# A nanobody against an archaeal glycine cleavage H protein

The target was the probable glycine cleavage system H protein from Candidatus Lokiarchaeota archaeon.

Target sequence: MLKVGEIEIPDDLKYSAKHQWAKVEGANIRIGITDFAKKQLKEIVFVEFISQVGDSIDASSDEPIATIESTKAVGEVFTPVSGEIVEINTSLEDDPDANLSDPYGNGWIFLIKPSSKDTDMGNLLDAAAYAEVVKKEL

Starting nanobody: QVQLQESGGGLVQPGGSLRLSCAASGDTSGLTFYGWYRQSPGKQRELVATINNRGRTLHVYSVKGRFTISRENAKNAWYLQMNSLKPEDTGVYYCHAAPDWRDRSWGQGTQVTVSS

Predicted starting complex, target first:
């Protein structure tokens, strides 16, 4: 577990510079927003799923797959990996703030069947590299 | 710093329409989200609608089909067209704008009152 101040960055995940995390789970990849992103938003009031189960998504696209609204700020979620969405976390529709307060666990957003798993994961940041992104944005 | 100013509020009968405007001035670089919240008497400020730099809109369920958010990029302005107004739409409407993942800025608010 790396930390930048109070911001937690698990060692075993991959990260985008846009504050998404990715975890390999067998043939699939689970994604969500980082602890840094959650702390920037404060209390979450709403999560919009722009992309749905069965949709194909592209890591090079500039189209978001979800939007996260808080009383303080808004964040767009982009996919860190290309593939097909196989599951969304519907608990975020009911209690988004409580679930996103555990951003690496209960706060997951999409489960993706990747189309180019090794390439996409290889392009992501490790925890140390992501920690440097967080330091510069603080 | 960015400064936001609402206009277009007022008193209207049920079923009527209003168009709210928000003008942004100051440092508008980096803004990616633009929108409207409202606060009814005795209640918390709530989301109404947002629009991003690409024109993607979100409207909360209670206003969907009745309210339309739009944005005029060249003028740093965005609008809320409110049709089929109901008494429960009464409140102070605040425009807001924010960079991605950063604190939003707020306007001062404009009163909307829907009563016969």
């Amino acid at each position: 577990m790396l930390k930048v101040g109070e911001i937690e960055i698990p060692d075993d995940l991959k990260y985008s510079a846009k504050h998404q995390w990715a975890k390999v789970e067998g043939a699939n990849i689970r994604i969500g927003i980082t602890d840094f992103a959650k702390k920037q938003l404060k209390e979450i009031v709403f999560v919009e799923f722009i992309s749905q189960v069965g949709d194909s998504i592209d890591a090079s696209s500039d189209e978001p797959i979800a939007t996260i609204e808080s009383t303080k700020a808004v964040g767009e979620v982009f996919t860190p990996v290309s593939g097909e969405i196989v599951e969304i976390n519907t608990s975020l529709e009911d209690d988004p703030d409580a679930n996103l307060s555990d951003p690496y666990g209960n706060g997951w957003i999409f489960l993706i069947k990747p189309s180019s798993k090794d390439t996409d994961m290889g392009n992501l940041l490790d925890a140390a590299a992501y920690a440097e992104v967080v330091k510069k944005e603080l | 710093q960015v400064q936001l100013q609402e206009s277009g509020g007022g008193l209207v009968q049920p079923g009527g329409s209003l168009r709210l405007s928000c003008a942004a001035s100051g440092d508008t670089s980096g803004l990616t989200f633009y929108g409207w919240y409202r606060q009814s008497p005795g209640k918390q400020r709530e989301l109404v609608a947002t629009i991003n730099n690409r024109g993607r809109t979100l409207h909360v369920y209670s206003v969907k089909g009745r309210f339309t958010i739009s944005r005029e990029n060249a003028k740093n302005a965005w609008y809320l067209q409110m049709n089929s107004l109901k008494p429960e739409d009464t409140g102070v409407y605040y425009c807001h704008a924010a960079p991605d993942w950063r604190d939003r800025s707020w306007g001062q608010g404009t009163q909307v009152t829907v009563s016969s």

All structures and outcomes described here were predicted by computer, and none was checked by experiment.

## CDR3 and CDR1

The first variant combined D100G, W101D and R104N in the binder's CDR3. The starting design had no reliable placement on the target, so the old residues had no contacts to describe. The variant came out behind in the prediction, and the starting design remained the running best. The variant could not be placed reliably either, leaving no structural explanation.

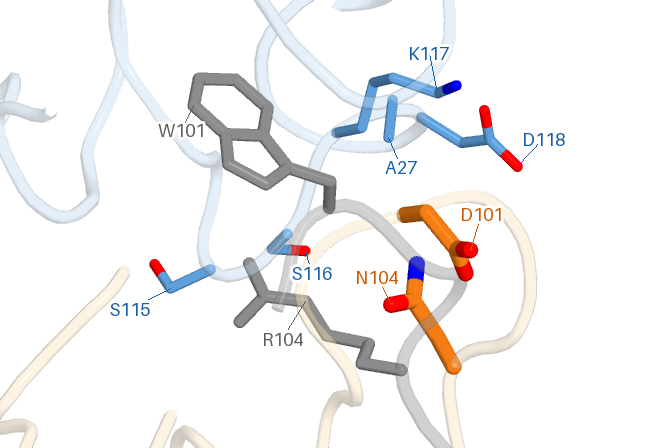
W101D and R104N, with the old binder laid onto the new pose, showing old side chains in gray, new ones in orange and target Ala27 and Ser115 to Asp118 in blue. Only one of the repeated predictions is pictured each time, with dashes for its possible hydrogen bonds; the text follows the consensus of the predictions, so the two can differ.

Next, R104K alone replaced the binder's Arg104, whose partners were still undefined. This variant came out far ahead in the prediction and became the running best. The binder now had a definite pose, in which Lys104 formed a salt bridge with target Glu69 and a hydrogen bond to the backbone of target Ser70. It also lay against target Thr71, Lys72 and Ala73, pairing backbone to backbone with Lys72. Since both side chains are positive, shape probably made the difference: lysine's compact amine may fit this loop better than arginine's broad guanidinium group.

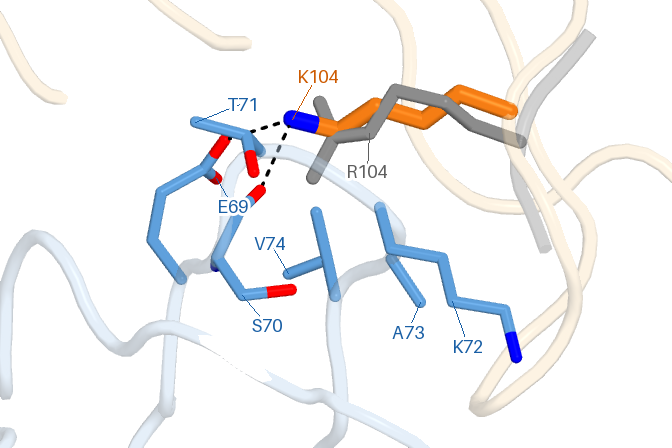
R104K beside target residues Glu69 to Val74.

In CDR1, F33L replaced a ring that rested on target Val74 and Glu76. The substitution was predicted to be damaging and was dropped. Leucine touched the same residues, and the binder's Arg102 even gained a salt bridge and a hydrogen bond with target Glu137, so the contacts did not explain the setback.

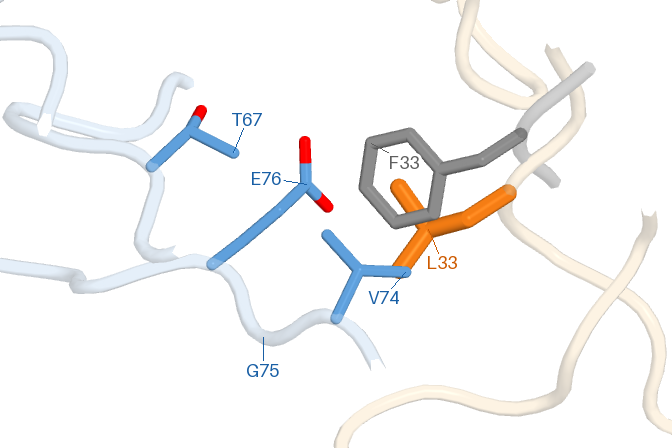
F33L with target Thr67, Val74, Gly75 and Glu76.

F33T changed that ring again, together with R54N and D100S. The binder's Arg54 had bonded to the backbone of target Asp62 and formed a salt bridge with target Glu76, while its Asp100 had bonded to the Glu76 backbone, close to that residue's negative charge. The combination was predicted to be tolerated, and the running best stayed as it was. Thr33 kept the ring's partners, Ser100 kept the backbone bond, and Asn54 only grazed the target. The binder's Thr32 gained a hydrogen bond to target Glu76, and its Trp101 reached target His19. These gains and the relief of charge repulsion may have offset the losses.

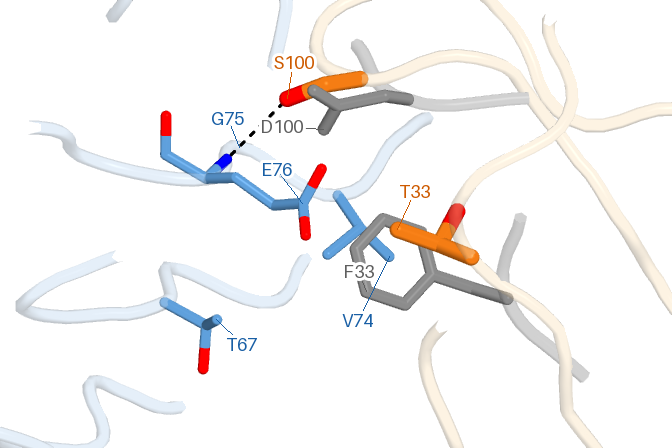
D100S and F33T with target Thr67 and Val74 to Glu76.

## CDR2 and CDR3 along the target's strands

The next variant carried L58V, R102K and D103P. The binder's Leu58 had sat against target Phe46 and Glu48, its Arg102 had brushed target Lys72 and Ala73, and its Asp103 had formed a salt bridge with that lysine. The prediction put this variant ahead, and all three substitutions entered the running best. Val58 and Lys102 kept their predecessors' contacts, while Pro103 stayed against target Lys72 without the salt bridge. New packing appeared between binder Phe33 and target Thr67, binder Leu47 and target Val45, and binder Asp100 and target Glu76. Proline restricts backbone motion and may have steadied CDR3, but no substitution could be credited individually.

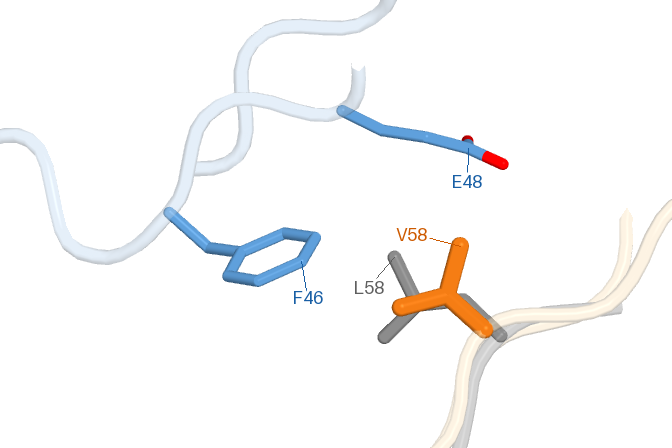
L58V with target Phe46 and Glu48.

R56K altered a CDR2 arginine that paired with target Glu48 and leaned on target Ile50. It came out behind in the prediction. Lysine preserved the salt bridge but lost the Ile50 contact, suggesting that packing mattered here and that positive charge alone was not enough.

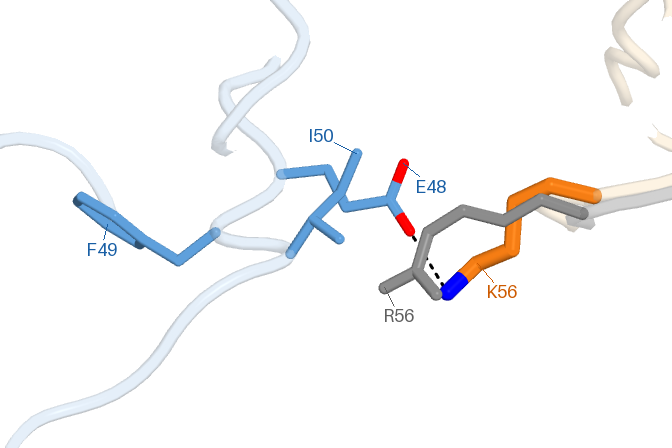
R56K with target Glu48, Phe49 and Ile50.

T50S removed a methyl group from the binder's Thr50, which only just reached target Glu69. The prediction was essentially unchanged, and threonine was retained. Serine made the same faint contact. The packing of binder Leu47 against target Val45 disappeared, apparently at little cost.

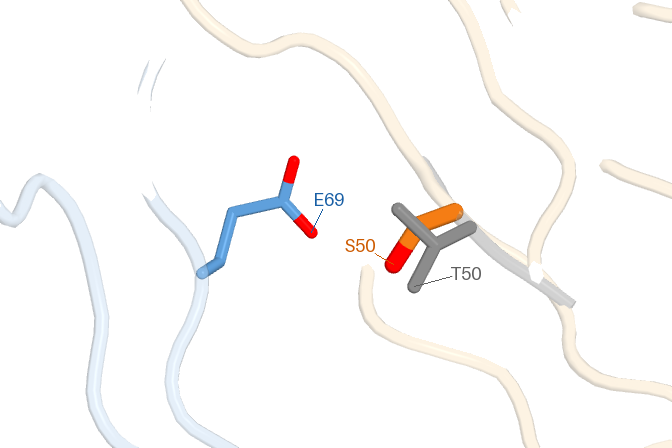
T50S beside target Glu69.

T50Q then came with R54I and D100L. Besides Thr50's light touch on target Glu69, the old binder residues supplied Arg54's bonds to target Asp62 and Glu76 and Asp100's bond to the Glu76 backbone. This set was predicted to be severely damaging. Gln50 gained a hydrogen bond to target Glu69, but the hydrocarbon side chains at 54 and 100 could not reproduce the polar contacts, and binder Trp101 also lost its bond to the target's Glu76 backbone. Leaving that backbone without these partners plausibly contributed, although the substitutions were not separated.

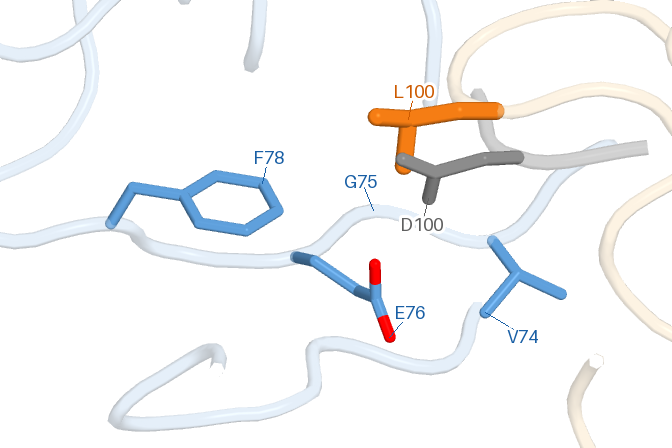
D100L with target Val74, Gly75, Glu76 and Phe78.

## Around the target's Glu69 to Glu76 segment

F33V, H96R and K104W were made together. The binder's Phe33 had covered target Thr67, Val74 and Glu76, its His96 had skimmed target Glu69, and its Lys104 had engaged that glutamate and the adjoining loop. The variant fell far behind in the prediction. No dependable pose remained. Replacing lysine with a bulky, uncharged ring was a likely cause, though the other substitutions may have shared the blame.

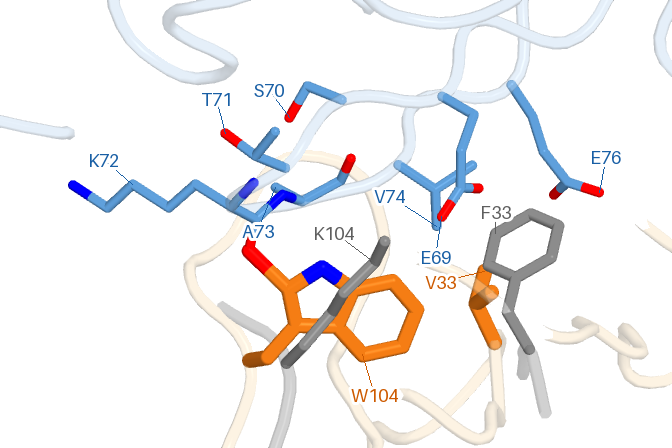
K104W and F33V with target Glu69 to Val74 and Glu76.

W101Y changed the binder tryptophan that nestled against target Ile33, Ala37, Leu41, Gly75 and Glu76 and bonded to the backbones of target Val74 and Glu76. The change was predicted to be damaging. Tyrosine preserved the hydrogen bonds but no longer reached target Ile33, and binder Phe33 lost touch with target Thr67. The smaller ring probably filled this largely hydrophobic pocket less completely.

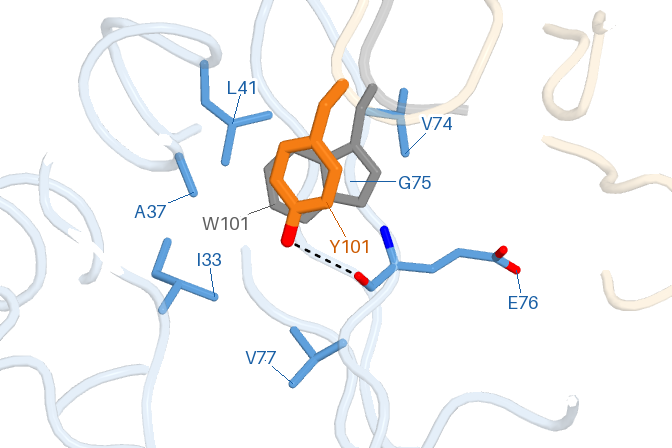
W101Y with target Ile33, Ala37, Leu41 and Val74 to Val77.

Another variant joined F33L, P103A and K104R, changing the ring over target Val74, the proline against target Lys72 and the lysine paired with target Glu69. It came out far behind in the prediction. Once again, the binder could not be placed with confidence. Three residues had changed, but the result fitted the earlier single substitution that favored lysine over arginine at binder position 104.

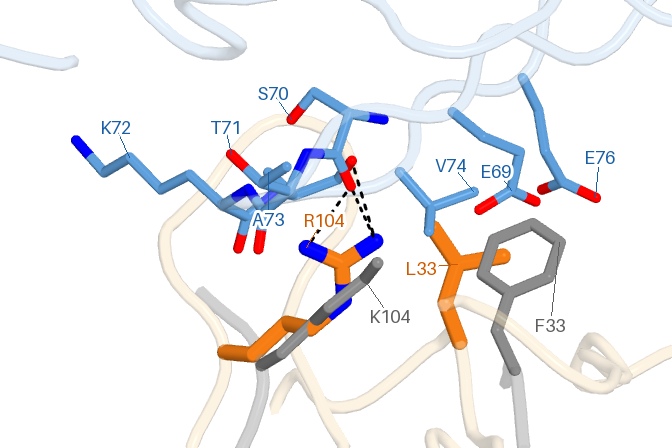
K104R and F33L with target Glu69 to Val74 and Glu76.

## The CDR2 face

N52K, V58R and D100N replaced an asparagine that grazed target Glu76, the valine on target Phe46 and Glu48, and the aspartate bonded to the Glu76 backbone. Together they were predicted to be strongly damaging. Lys52 formed a salt bridge with target Glu76, while binder Arg54 switched its own from that residue to target Asp62. Asn100 kept the backbone bond, but Arg58 lost contact with target Glu48, and the binder's Phe33 and Leu47 both lost packing. Making the binder more positive near this acidic surface seemed to reshuffle ion pairs while loosening the fit.

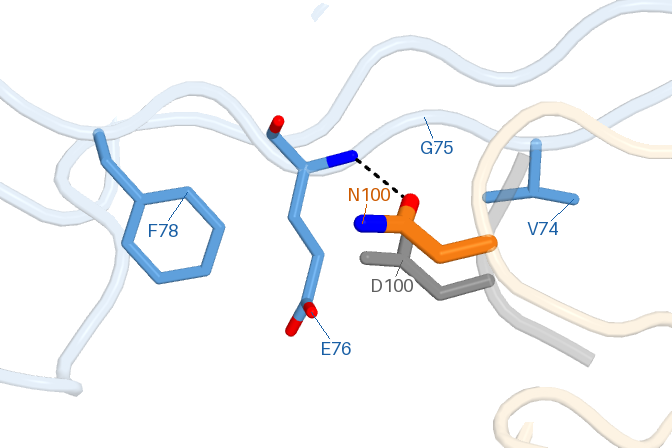
D100N with target Val74, Gly75, Glu76 and Phe78.

T50N returned to the binder threonine at the edge of target Glu69. It was predicted to be tolerated and did not displace the running best. Asparagine made a hydrogen bond to that glutamate, while binder Leu47 came away from target Val45. A new hydrogen bond need not bring a net gain, perhaps because both partners must first give up water.

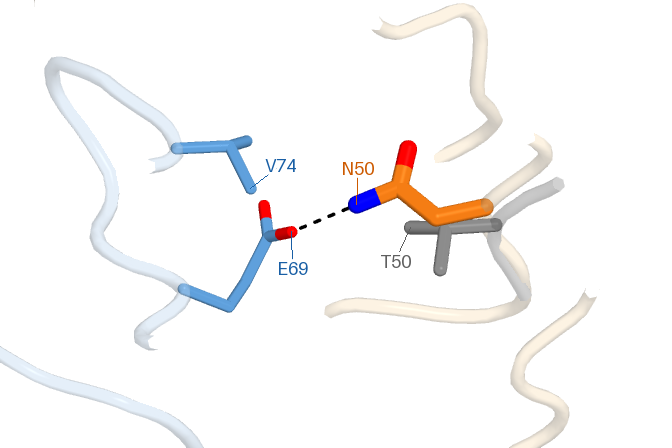
T50N with target Glu69 and Val74.

N52Y, V58K and P103F were tried next, at binder positions that lay, respectively, near target Glu76, on target Phe46 and Glu48, and against target Lys72. The prediction placed this variant far behind. Tyr52 gained packing and a hydrogen bond with target Thr67, and the other two new residues kept the old partners. However, binder Phe33 lost target Thr67, binder Leu47 lost target Val45, and binder Arg54 lost its bond to the target's Asp62 backbone. The larger side chains may have displaced their neighbors.

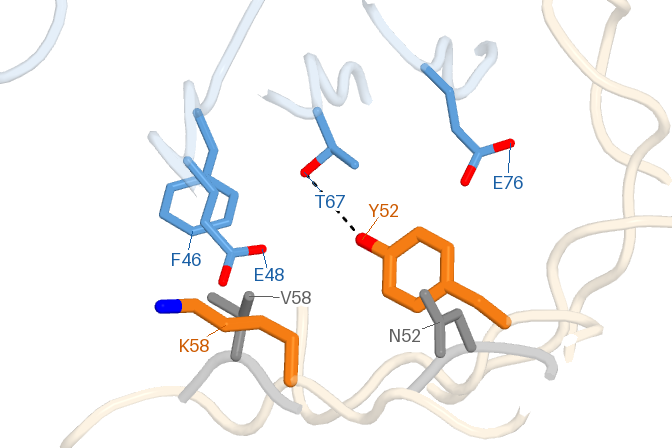
V58K and N52Y with target Phe46, Glu48, Thr67 and Glu76.

T50I put a hydrocarbon side chain where the binder's threonine lightly touched target Glu69. This variant came out behind in the prediction. Isoleucine made only glancing contact with target Thr67, Glu69 and Val74. Binder Leu47 again lost target Val45, but that had also happened with the tolerated serine and asparagine. A likelier problem was a larger, nonpolar group beside a charged carboxylate.

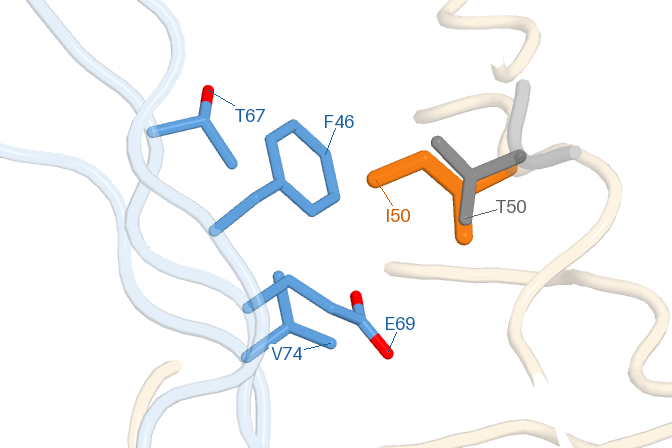
T50I with target Phe46, Thr67, Glu69 and Val74.

## Near target Val74 and the Asp62 loop

A98S added a hydroxyl to a CDR3 alanine that had no consistent contact with the target. It was predicted to be advantageous and joined the running best. Ser98 itself only brushed target Val74, but binder Thr50 now formed a hydrogen bond to target Glu69. The benefit may have been indirect, through a small adjustment in how the loops sat, since a similar bond from Asn50 had brought no gain.

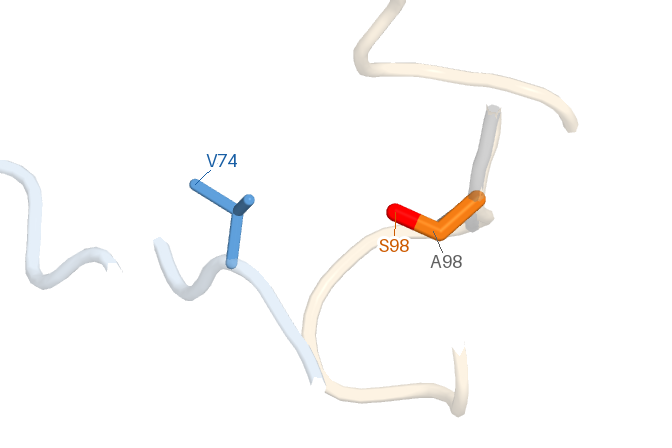
A98S beside target Val74.

R54N, this time alone, removed an arginine that in the new running best made both a salt bridge and a backbone hydrogen bond with target Asp62. The variant came out about level in the prediction and was not carried forward. Asn54 had no lasting target contact, and binder Leu47 lost its packing against target Phe46. The arginine's bonds thus appeared dispensable, as ion pairs exposed to water often are.

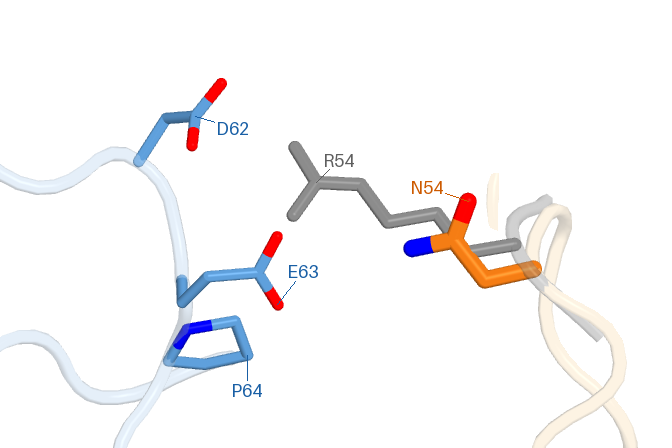
R54N with target Asp62, Glu63 and Pro64.

F33T, R56H and D100T changed the ring lying across target Thr67 and Val74 to Glu76, the arginine resting on target Ile50, and the aspartate beside target Glu76. The trio was predicted to be tolerated, leaving the running best in place. Thr33 touched only target Val74. His56 kept target Ile50 and bonded to target Glu48, and Thr100 kept the backbone bond without a negative charge. Binder Thr50 lost its bond to target Glu69, and binder Trp101 lost its contacts with target Glu76. Gains at 56 or 100 may have balanced these losses.

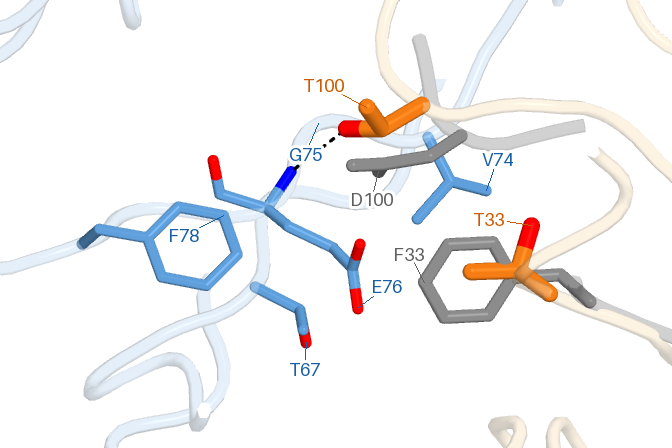
D100T and F33T with target Thr67, Val74 to Glu76 and Phe78.

## The interface as a whole

The best design carried L58V, A98S, R102K, D103P and R104K. It came out far ahead of the starting nanobody in the prediction, with a confidently modelled interface.

Its sequence: QVQLQESGGGLVQPGGSLRLSCAASGDTSGLTFYGWYRQSPGKQRELVATINNRGRTVHVYSVKGRFTISRENAKNAWYLQMNSLKPEDTGVYYCHASPDWKPKSWGQGTQVTVSS

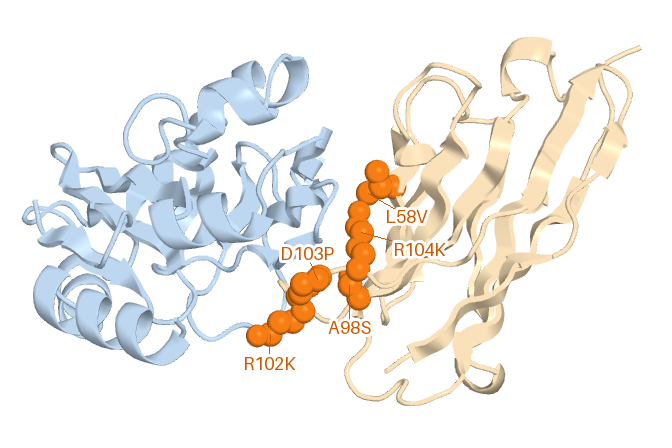
The whole complex, with the target in pale blue, the binder in pale orange and side chains that differ from the start as orange spheres.

The predictions favored a binder anchored through CDR3. Its position 104 called for lysine, which met target Glu69 and the following loop. Its position 101 did better with tryptophan than tyrosine in the pocket formed by target Ile33, Ala37 and Leu41. Both residues also paired with the target's backbone. From the binder's framework, Tyr37 bonded to target Glu69 and Ser70, and Leu47 lay against target Phe46 and Glu69, though neither was varied.

Around these anchors, the predictions favored a small polar residue at binder position 50 and a side chain at 56 that reached target Ile50. Ser98 helped on its own, whereas Val58, Lys102 and Pro103 were supported only as a group. Phenylalanine did better than leucine at 33, yet threonine was tolerated there in combinations, so a ring was not essential. Those same combinations accepted serine or threonine at 100, preserving the bond to the target's Glu76 backbone, and binder Arg54 could give way to asparagine.

The predictions argued against arginine at binder position 104, lysine at 56 and isoleucine at 50. They also disfavored combinations that put larger or positive residues at 52 and 58, or nonpolar ones at 54 and 100. Although the target surface was acidic, they favored a close fit and preserved backbone bonds over simply adding positive charge.